# Shaping a Minibinder for a Bacterial Sulfur-Carrier Protein

The starting design was a 77-residue minibinder that rested its second and third helices against a bacterial target, tRNA 2-thiouridine synthesizing protein E / dissimilatory sulfite reductase, gamma subunit. Every structure and binding outcome described here was predicted, and none was measured.

Target sequence: MGVLVVGSKSIQTDDEGYLVNFSDWSKEVAEAIAKQEGIEQLTDRHWVVIEFMQKEFKEHGTGPSMRKLTKESGVSTKELYELFPKGPAKKAAKIAGIKKPVGCV

Starting binder: SDEEKEQRRLFRELLIQYKEMKRLVKRAKKSGASKEFIQQAEDYEFLYKDLLKNAEGGIPKPIVKIMFSILMYFKNQ

This is the structural model for those sequences.
Amino acid sequence: MGVLVVGSKSIQTDDEGYLVNFSDWSKEVAEAIAKQEGIEQLTDRHWVVIEFMQKEFKEHGTGPSMRKLTKESGVSTKELYELFPKGPAKKAAKIAGIKKPVGCV
Amino acid sequence: SDEEKEQRRLFRELLIQYKEMKRLVKRAKKSGASKEFIQQAEDYEFLYKDLLKNAEGGIPKPIVKIMFSILMYFKNQ
């Protein structure tokens, strides 16, 4: 178990940095996680992906596959790797405050 | 130009990787690999196709390297 400090709050994470409780998620928390993942600023295009991840999690109980993400979010594979270098599904899920994606490498 | 030559090289490399990924998926289906393995492999085969389809503006070398690592992951399972 780990801890993410955002302002005066201490937020519980797992050993890999995923939020334990989605109720702790906020845009401020997302920005803090993004910084830890090496993403300086969350642009509008980052938010397209993050919001899609959250919508998918709310509807299905899991985040989307990379295939579904590229087919349905409006963000191509190339842009995904540009926005979230070195593991876009994992990074985007972590920032979105949802569970680690299943079947992603 | 040197930049155009490098872009043709990167595109060709990505195409070779994609063809190898396609062969891997076919072999996995024929050999009776798990549904989960086949689905994961198919998802990444699709990502190769999407990268090749959307190559305008060039293919960054780091993306080609990442995709190679993914291919090697599947080959070593």

Helix 2 of the binder ran from the target's C-terminal tail, Gly103 to Val105, past Arg67 to Thr77 and Lys78. Helix 3 lay against target Lys78, Tyr81 and Val105. Each trial modified the reference, meaning the best design so far, and was judged against it.

## Trial 1: D43W and Y44I

In helix 2, binder Asp43 had leaned on target Arg67, while Tyr44 hydrogen-bonded to the backbone of target Val105. With both replaced, predicted binding was far weaker. No reliable complex emerged, and the two effects could not be separated.

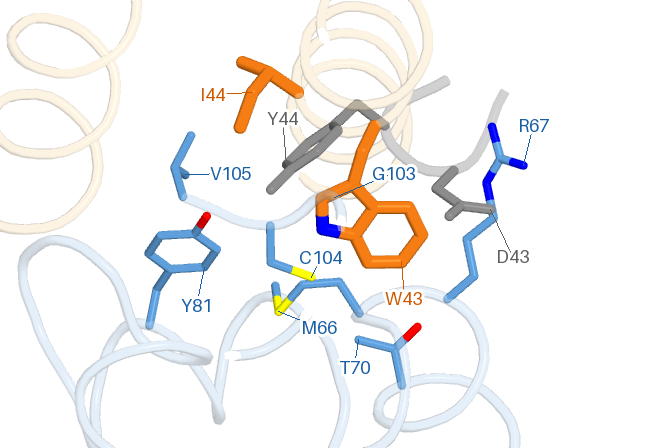
D43W and Y44I near target Arg67 and Val105, with old side chains gray, new ones orange and target residues blue. Here and below, any dashes link polar atoms that lie close in one sampled model; only those that persist from model to model count as bonds in the text.

## Trial 2: L51S

Binder Leu51, farther along helix 2, had rested against target Thr77 and Lys78. The calculation strongly disfavored serine. The binder's placement became uncertain, perhaps because a small polar group could not supply leucine's nonpolar packing.

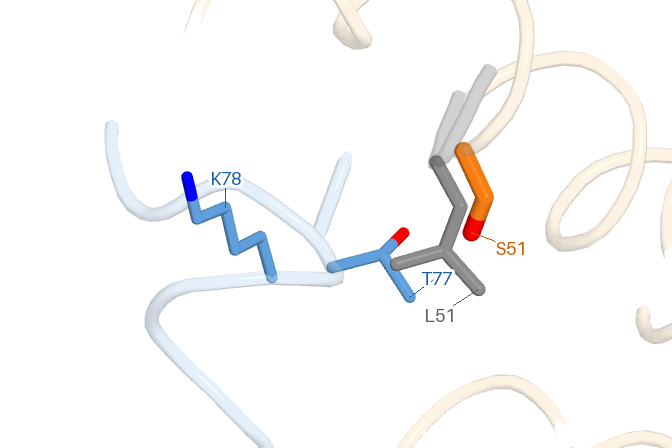
L51S beside target Thr77 and Lys78.

## Trial 3: P62S

Binder Pro62, early in helix 3, had made no lasting target contact. The serine variant outperformed the reference in silico and took its place. Ser62 also stayed off the target, but binder Phe46 and Asp50 now met target Thr70, which Leu47 released. Removing the rigid proline may have let the helices settle differently.

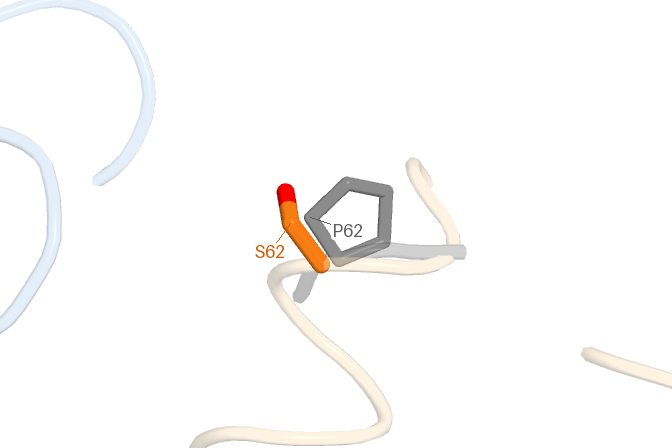
P62S, with no target residue close enough to draw.

## Trial 4: Y48W

Binder Tyr48 sat in helix 2 without consistently reaching the target. Tryptophan was predicted to boost binding and was carried forward. It likewise stayed out of the interface, while binder Tyr44 picked up target Cys104, Pro60 settled on target Lys78, and Met67 left target Tyr81. The benefit was probably indirect.

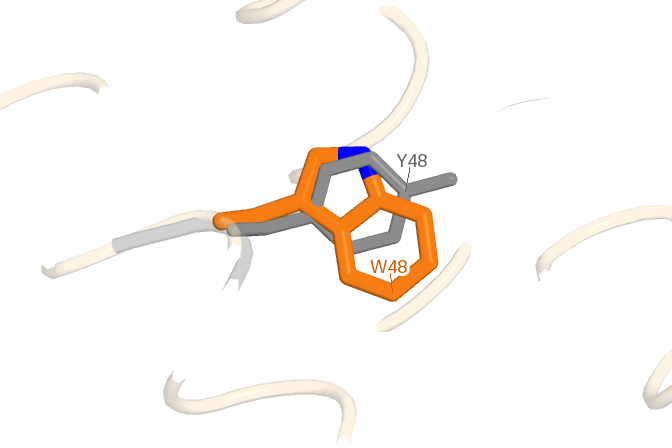
Y48W, with no target residue within drawing range.

## Trial 5: D43L

Binder Asp43, which lay against target Arg67, was now replaced alone. Leucine was predicted to diminish binding sharply. The model found no dependable arrangement, suggesting that the positively charged arginine preferred an acidic neighbor to a hydrophobic one.

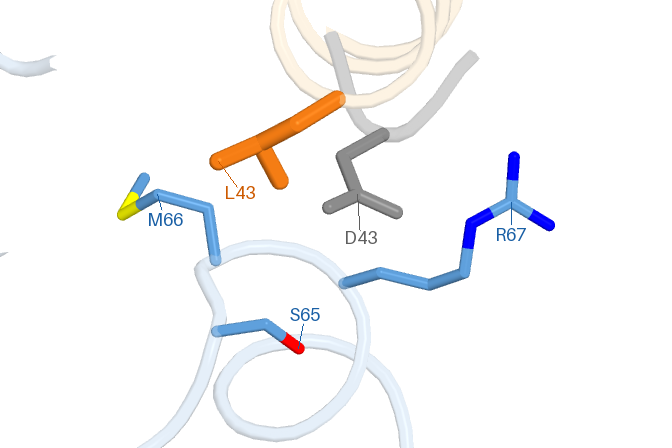
D43L beside target Ser65, Met66 and Arg67.

## Trial 6: Q7N and K49S

Neither binder Gln7 in helix 1 nor Lys49 in helix 2 had steadily touched the target. The double replacement underperformed by a wide margin in silico. The binder could not be placed with confidence, a loss the contacts did not explain.

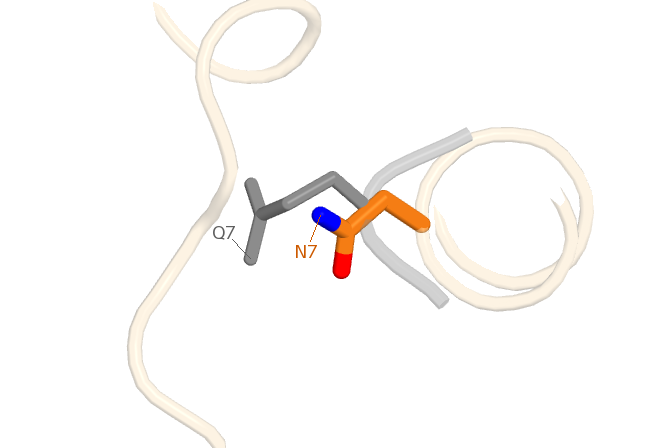
Q7N, with no target residue near enough to show.

## Trial 7: L47Y

Binder Leu47, midway along helix 2, had nestled against target Met66 and Thr77. Tyrosine made predicted binding much weaker. No convincing complex formed, possibly because the larger, rigid ring crowded the center of the interface.

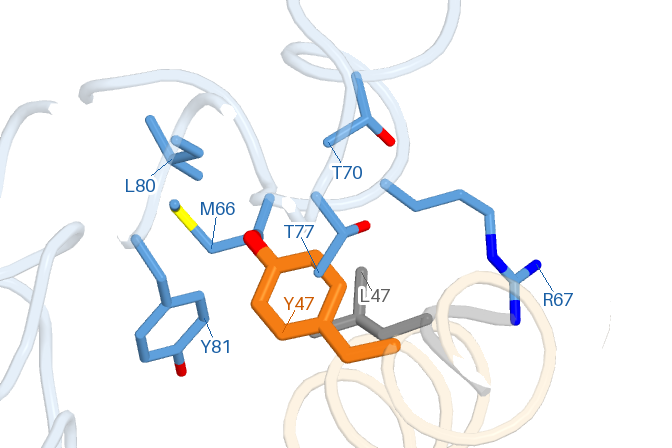
L47Y among target Met66, Thr70, Thr77 and Tyr81.

## Trial 8: L47Q

The same leucine, touching target Met66 and Thr77, was next exchanged for glutamine. Predicted binding was essentially unchanged, and the reference kept leucine. Gln47 lost Met66 but retained Thr77 and hydrogen-bonded to target Tyr81, which binder Met67 also touched again. The site seemed to tolerate polarity better than bulk.

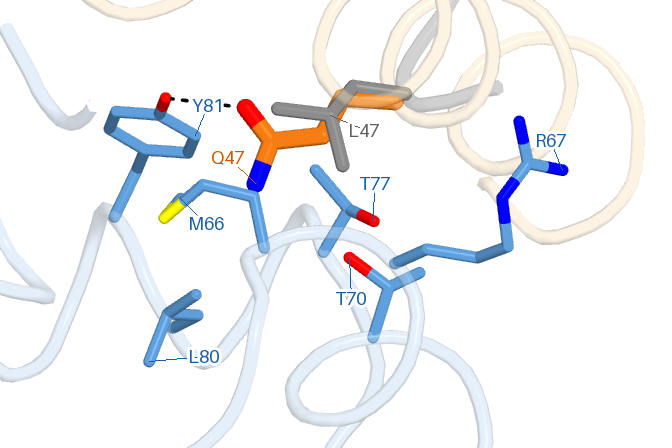
L47Q among target Met66, Thr77 and Tyr81.

## Trial 9: F46L

Binder Phe46 in helix 2 had lain across target Arg67 and Lys71. Leucine was heavily disfavored by the calculation. It only grazed those residues, and gains elsewhere, including a salt bridge from binder Asp43 to Arg67, did not compensate. A broad aromatic face probably suited these long, positively charged side chains better.

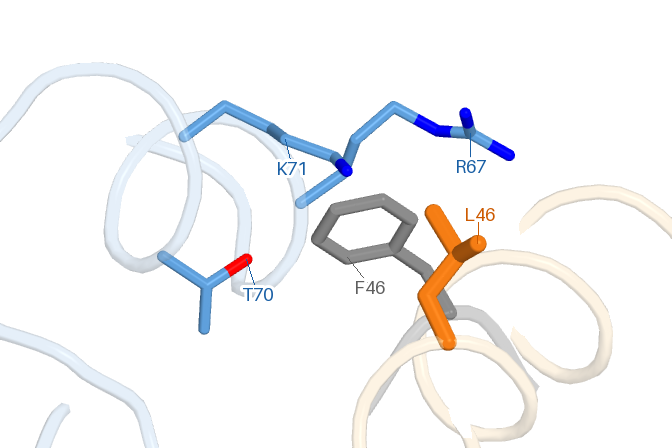
F46L facing target Arg67, Thr70 and Lys71.

## Trial 10: L51M

Methionine replaced binder Leu51, the neighbor of target Thr77 and Lys78. Predicted binding fell steeply. Met51 reached Lys78 but not Thr77. Together with the serine result, this suggested that leucine's branched shape mattered as well as its hydrophobicity.

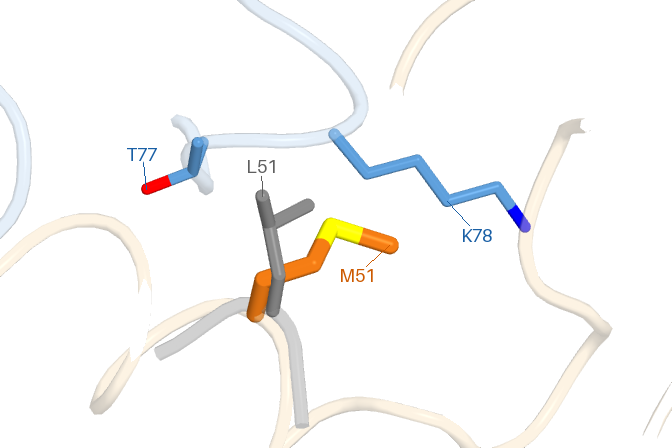
L51M next to target Thr77 and Lys78.

## Trial 11: F46E

Glutamate took the place of binder Phe46 opposite target Arg67 and Lys71. This variant greatly underperformed in silico and had no well-defined binding position. Complementary charge apparently could not stand in for the ring's packing surface.

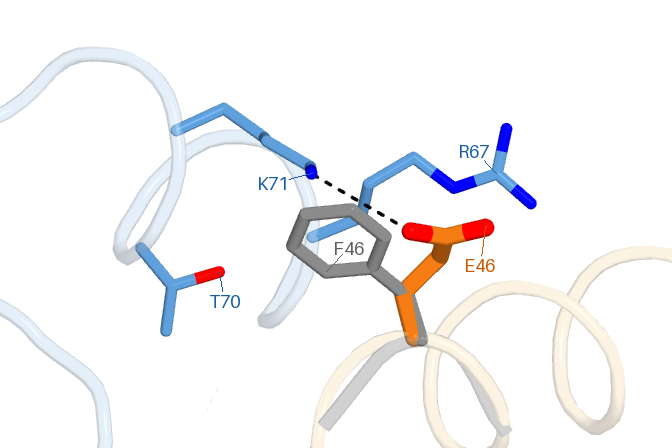
F46E opposite target Arg67, Thr70 and Lys71.

## Trial 12: Y44F

Binder Tyr44 had contacted target Met66, Cys104 and Val105, hydrogen-bonding to the Val105 backbone. With phenylalanine, predicted binding was far weaker. The ring merely brushed Val105. Because the replacement removed only a hydroxyl, that group's hydrogen bond had likely held the ring against the target's tail.

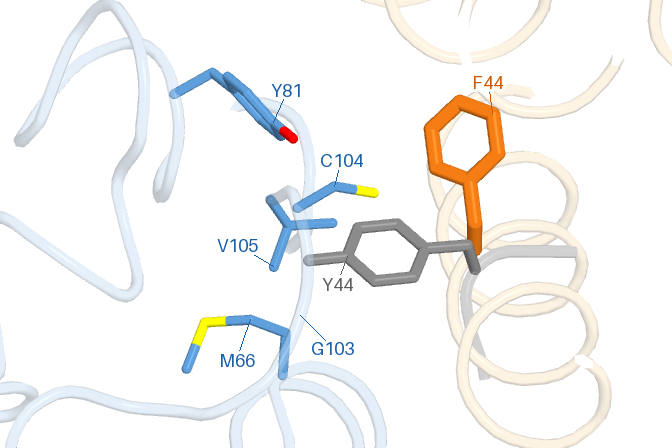
Y44F near target Met66, Cys104 and Val105.

## Trial 13: Y44W and D50Y

Binder Tyr44 had engaged the target's tail, while Asp50, also in helix 2, hydrogen-bonded to the backbone and side chain of target Thr77. The calculation strongly disfavored the pair of replacements. It gave no trustworthy complex; either larger side chain could have disrupted the original hydrogen bonding.

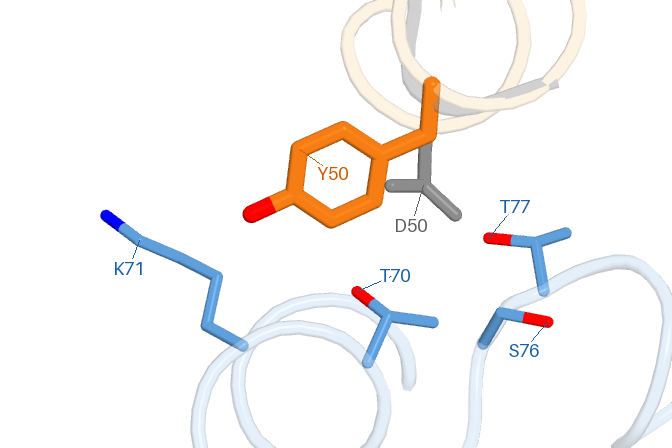
D50Y, laid onto the earlier design's pose, near target Ser76 and Thr77.

## Trial 14: Y44W and Y73L

Binder Tyr44 and Tyr73, the latter in helix 3, had both touched target Val105. Replacing them was predicted to diminish binding greatly. Both new residues still met Val105, but Trp44 lacked tyrosine's hydrogen bond, and binder Gln40 lost its bond to the backbone of target Gly103. Packing alone seemed insufficient here, although neither replacement was isolated.

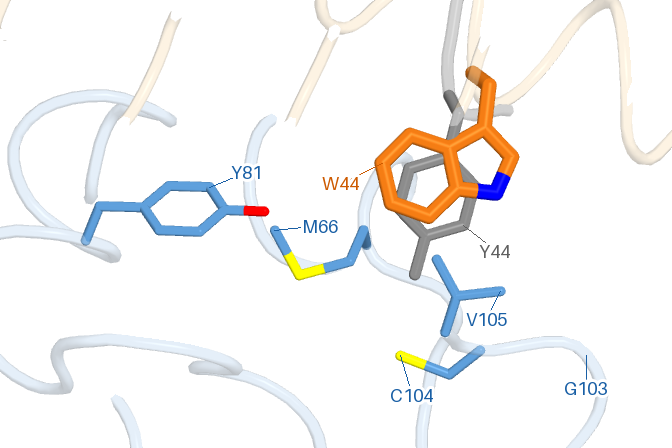
Y44W near target Gly103, Cys104 and Val105.

## Trial 15: D50T and I70V

Binder Asp50 had bonded to target Thr77, and Ile70 in helix 3 had rested on target Val105. Predicted binding was much weaker after the two replacements. The binding geometry was unresolved, and the missing carboxylate, the shorter valine or both may have been responsible.

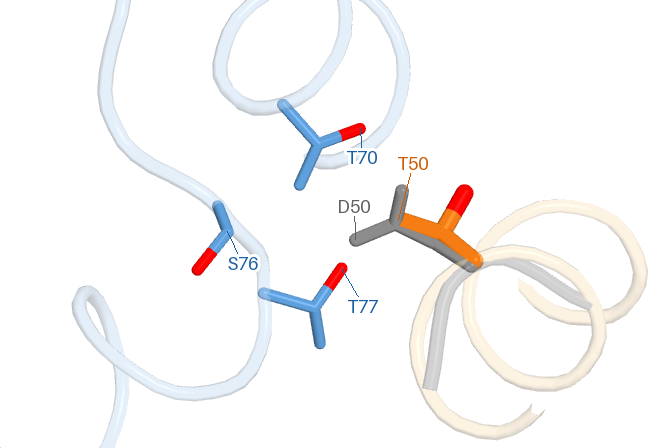
D50T, superimposed on the earlier design's pose, beside target Thr70, Ser76 and Thr77.

## Trial 16: F46I and Y73N

Binder Phe46 had covered target Arg67 and Lys71, while Tyr73 flanked target Val105. In silico, the variant underperformed severely. No credible placement was found. This fitted the earlier signs that position 46 needed its ring, though Y73N may have contributed.

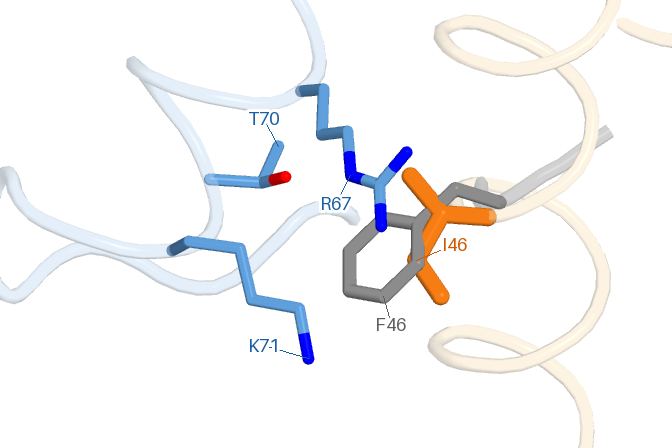
F46I alongside target Arg67, Thr70 and Lys71.

## Trial 17: G57E and M67F

Binder Gly57, at the end of helix 2, had only skimmed target Lys78, and Met67 in helix 3 had no persistent target contact in the reference. The calculation favored this variant, which became the reference. Glu57 hydrogen-bonded through its backbone to Lys78, and Phe67 lay against target Thr77 and Tyr81. The ring plausibly filled spare room, but either replacement could have supplied the gain.

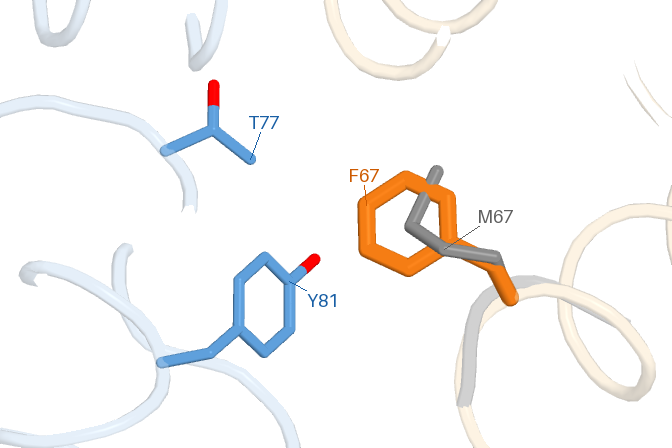
M67F beside target Thr77 and Tyr81.

## The final design

The best design combined Y48W, G57E, P62S and M67F. Its interface was modelled with confidence, and its predicted binding was far stronger than that of the starting design.

Final binder: SDEEKEQRRLFRELLIQYKEMKRLVKRAKKSGASKEFIQQAEDYEFLWKDLLKNAEEGIPKSIVKIFFSILMYFKNQ

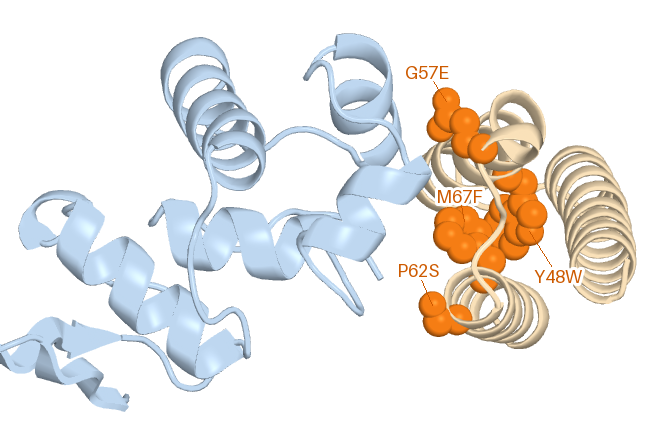
The final complex, with the target pale blue, the binder pale orange and side chains that differ from the start as orange spheres.

## What this target wants from a binder

The predictions favored an interface carried by binder helix 2. They preferred an acidic Asp43 beside target Arg67, an aromatic Phe46 across target Arg67 and Lys71, and a branched, nonpolar Leu51 against target Thr77 and Lys78. Binder Tyr44 appeared to need its hydroxyl for the backbone of target Val105. Binder Asp50, bonded to target Thr77, also looked important, although it was never replaced alone. Binder position 47 accepted a medium-sized leucine or glutamine.

On helix 3, the favored design kept Ile70 and Tyr73 against target Val105 and set Phe67 against target Thr77 and Tyr81, with evidence only from paired replacements. Outside the interface, the calculation preferred Trp48 and Ser62 in the binder, though other changes away from the target proved costly. The predictions argued against a hydrophobic residue at binder position 43, loss of the hydroxyl at 44, loss of the ring at 46, a bulky ring at 47, and a small or unbranched side chain at 51.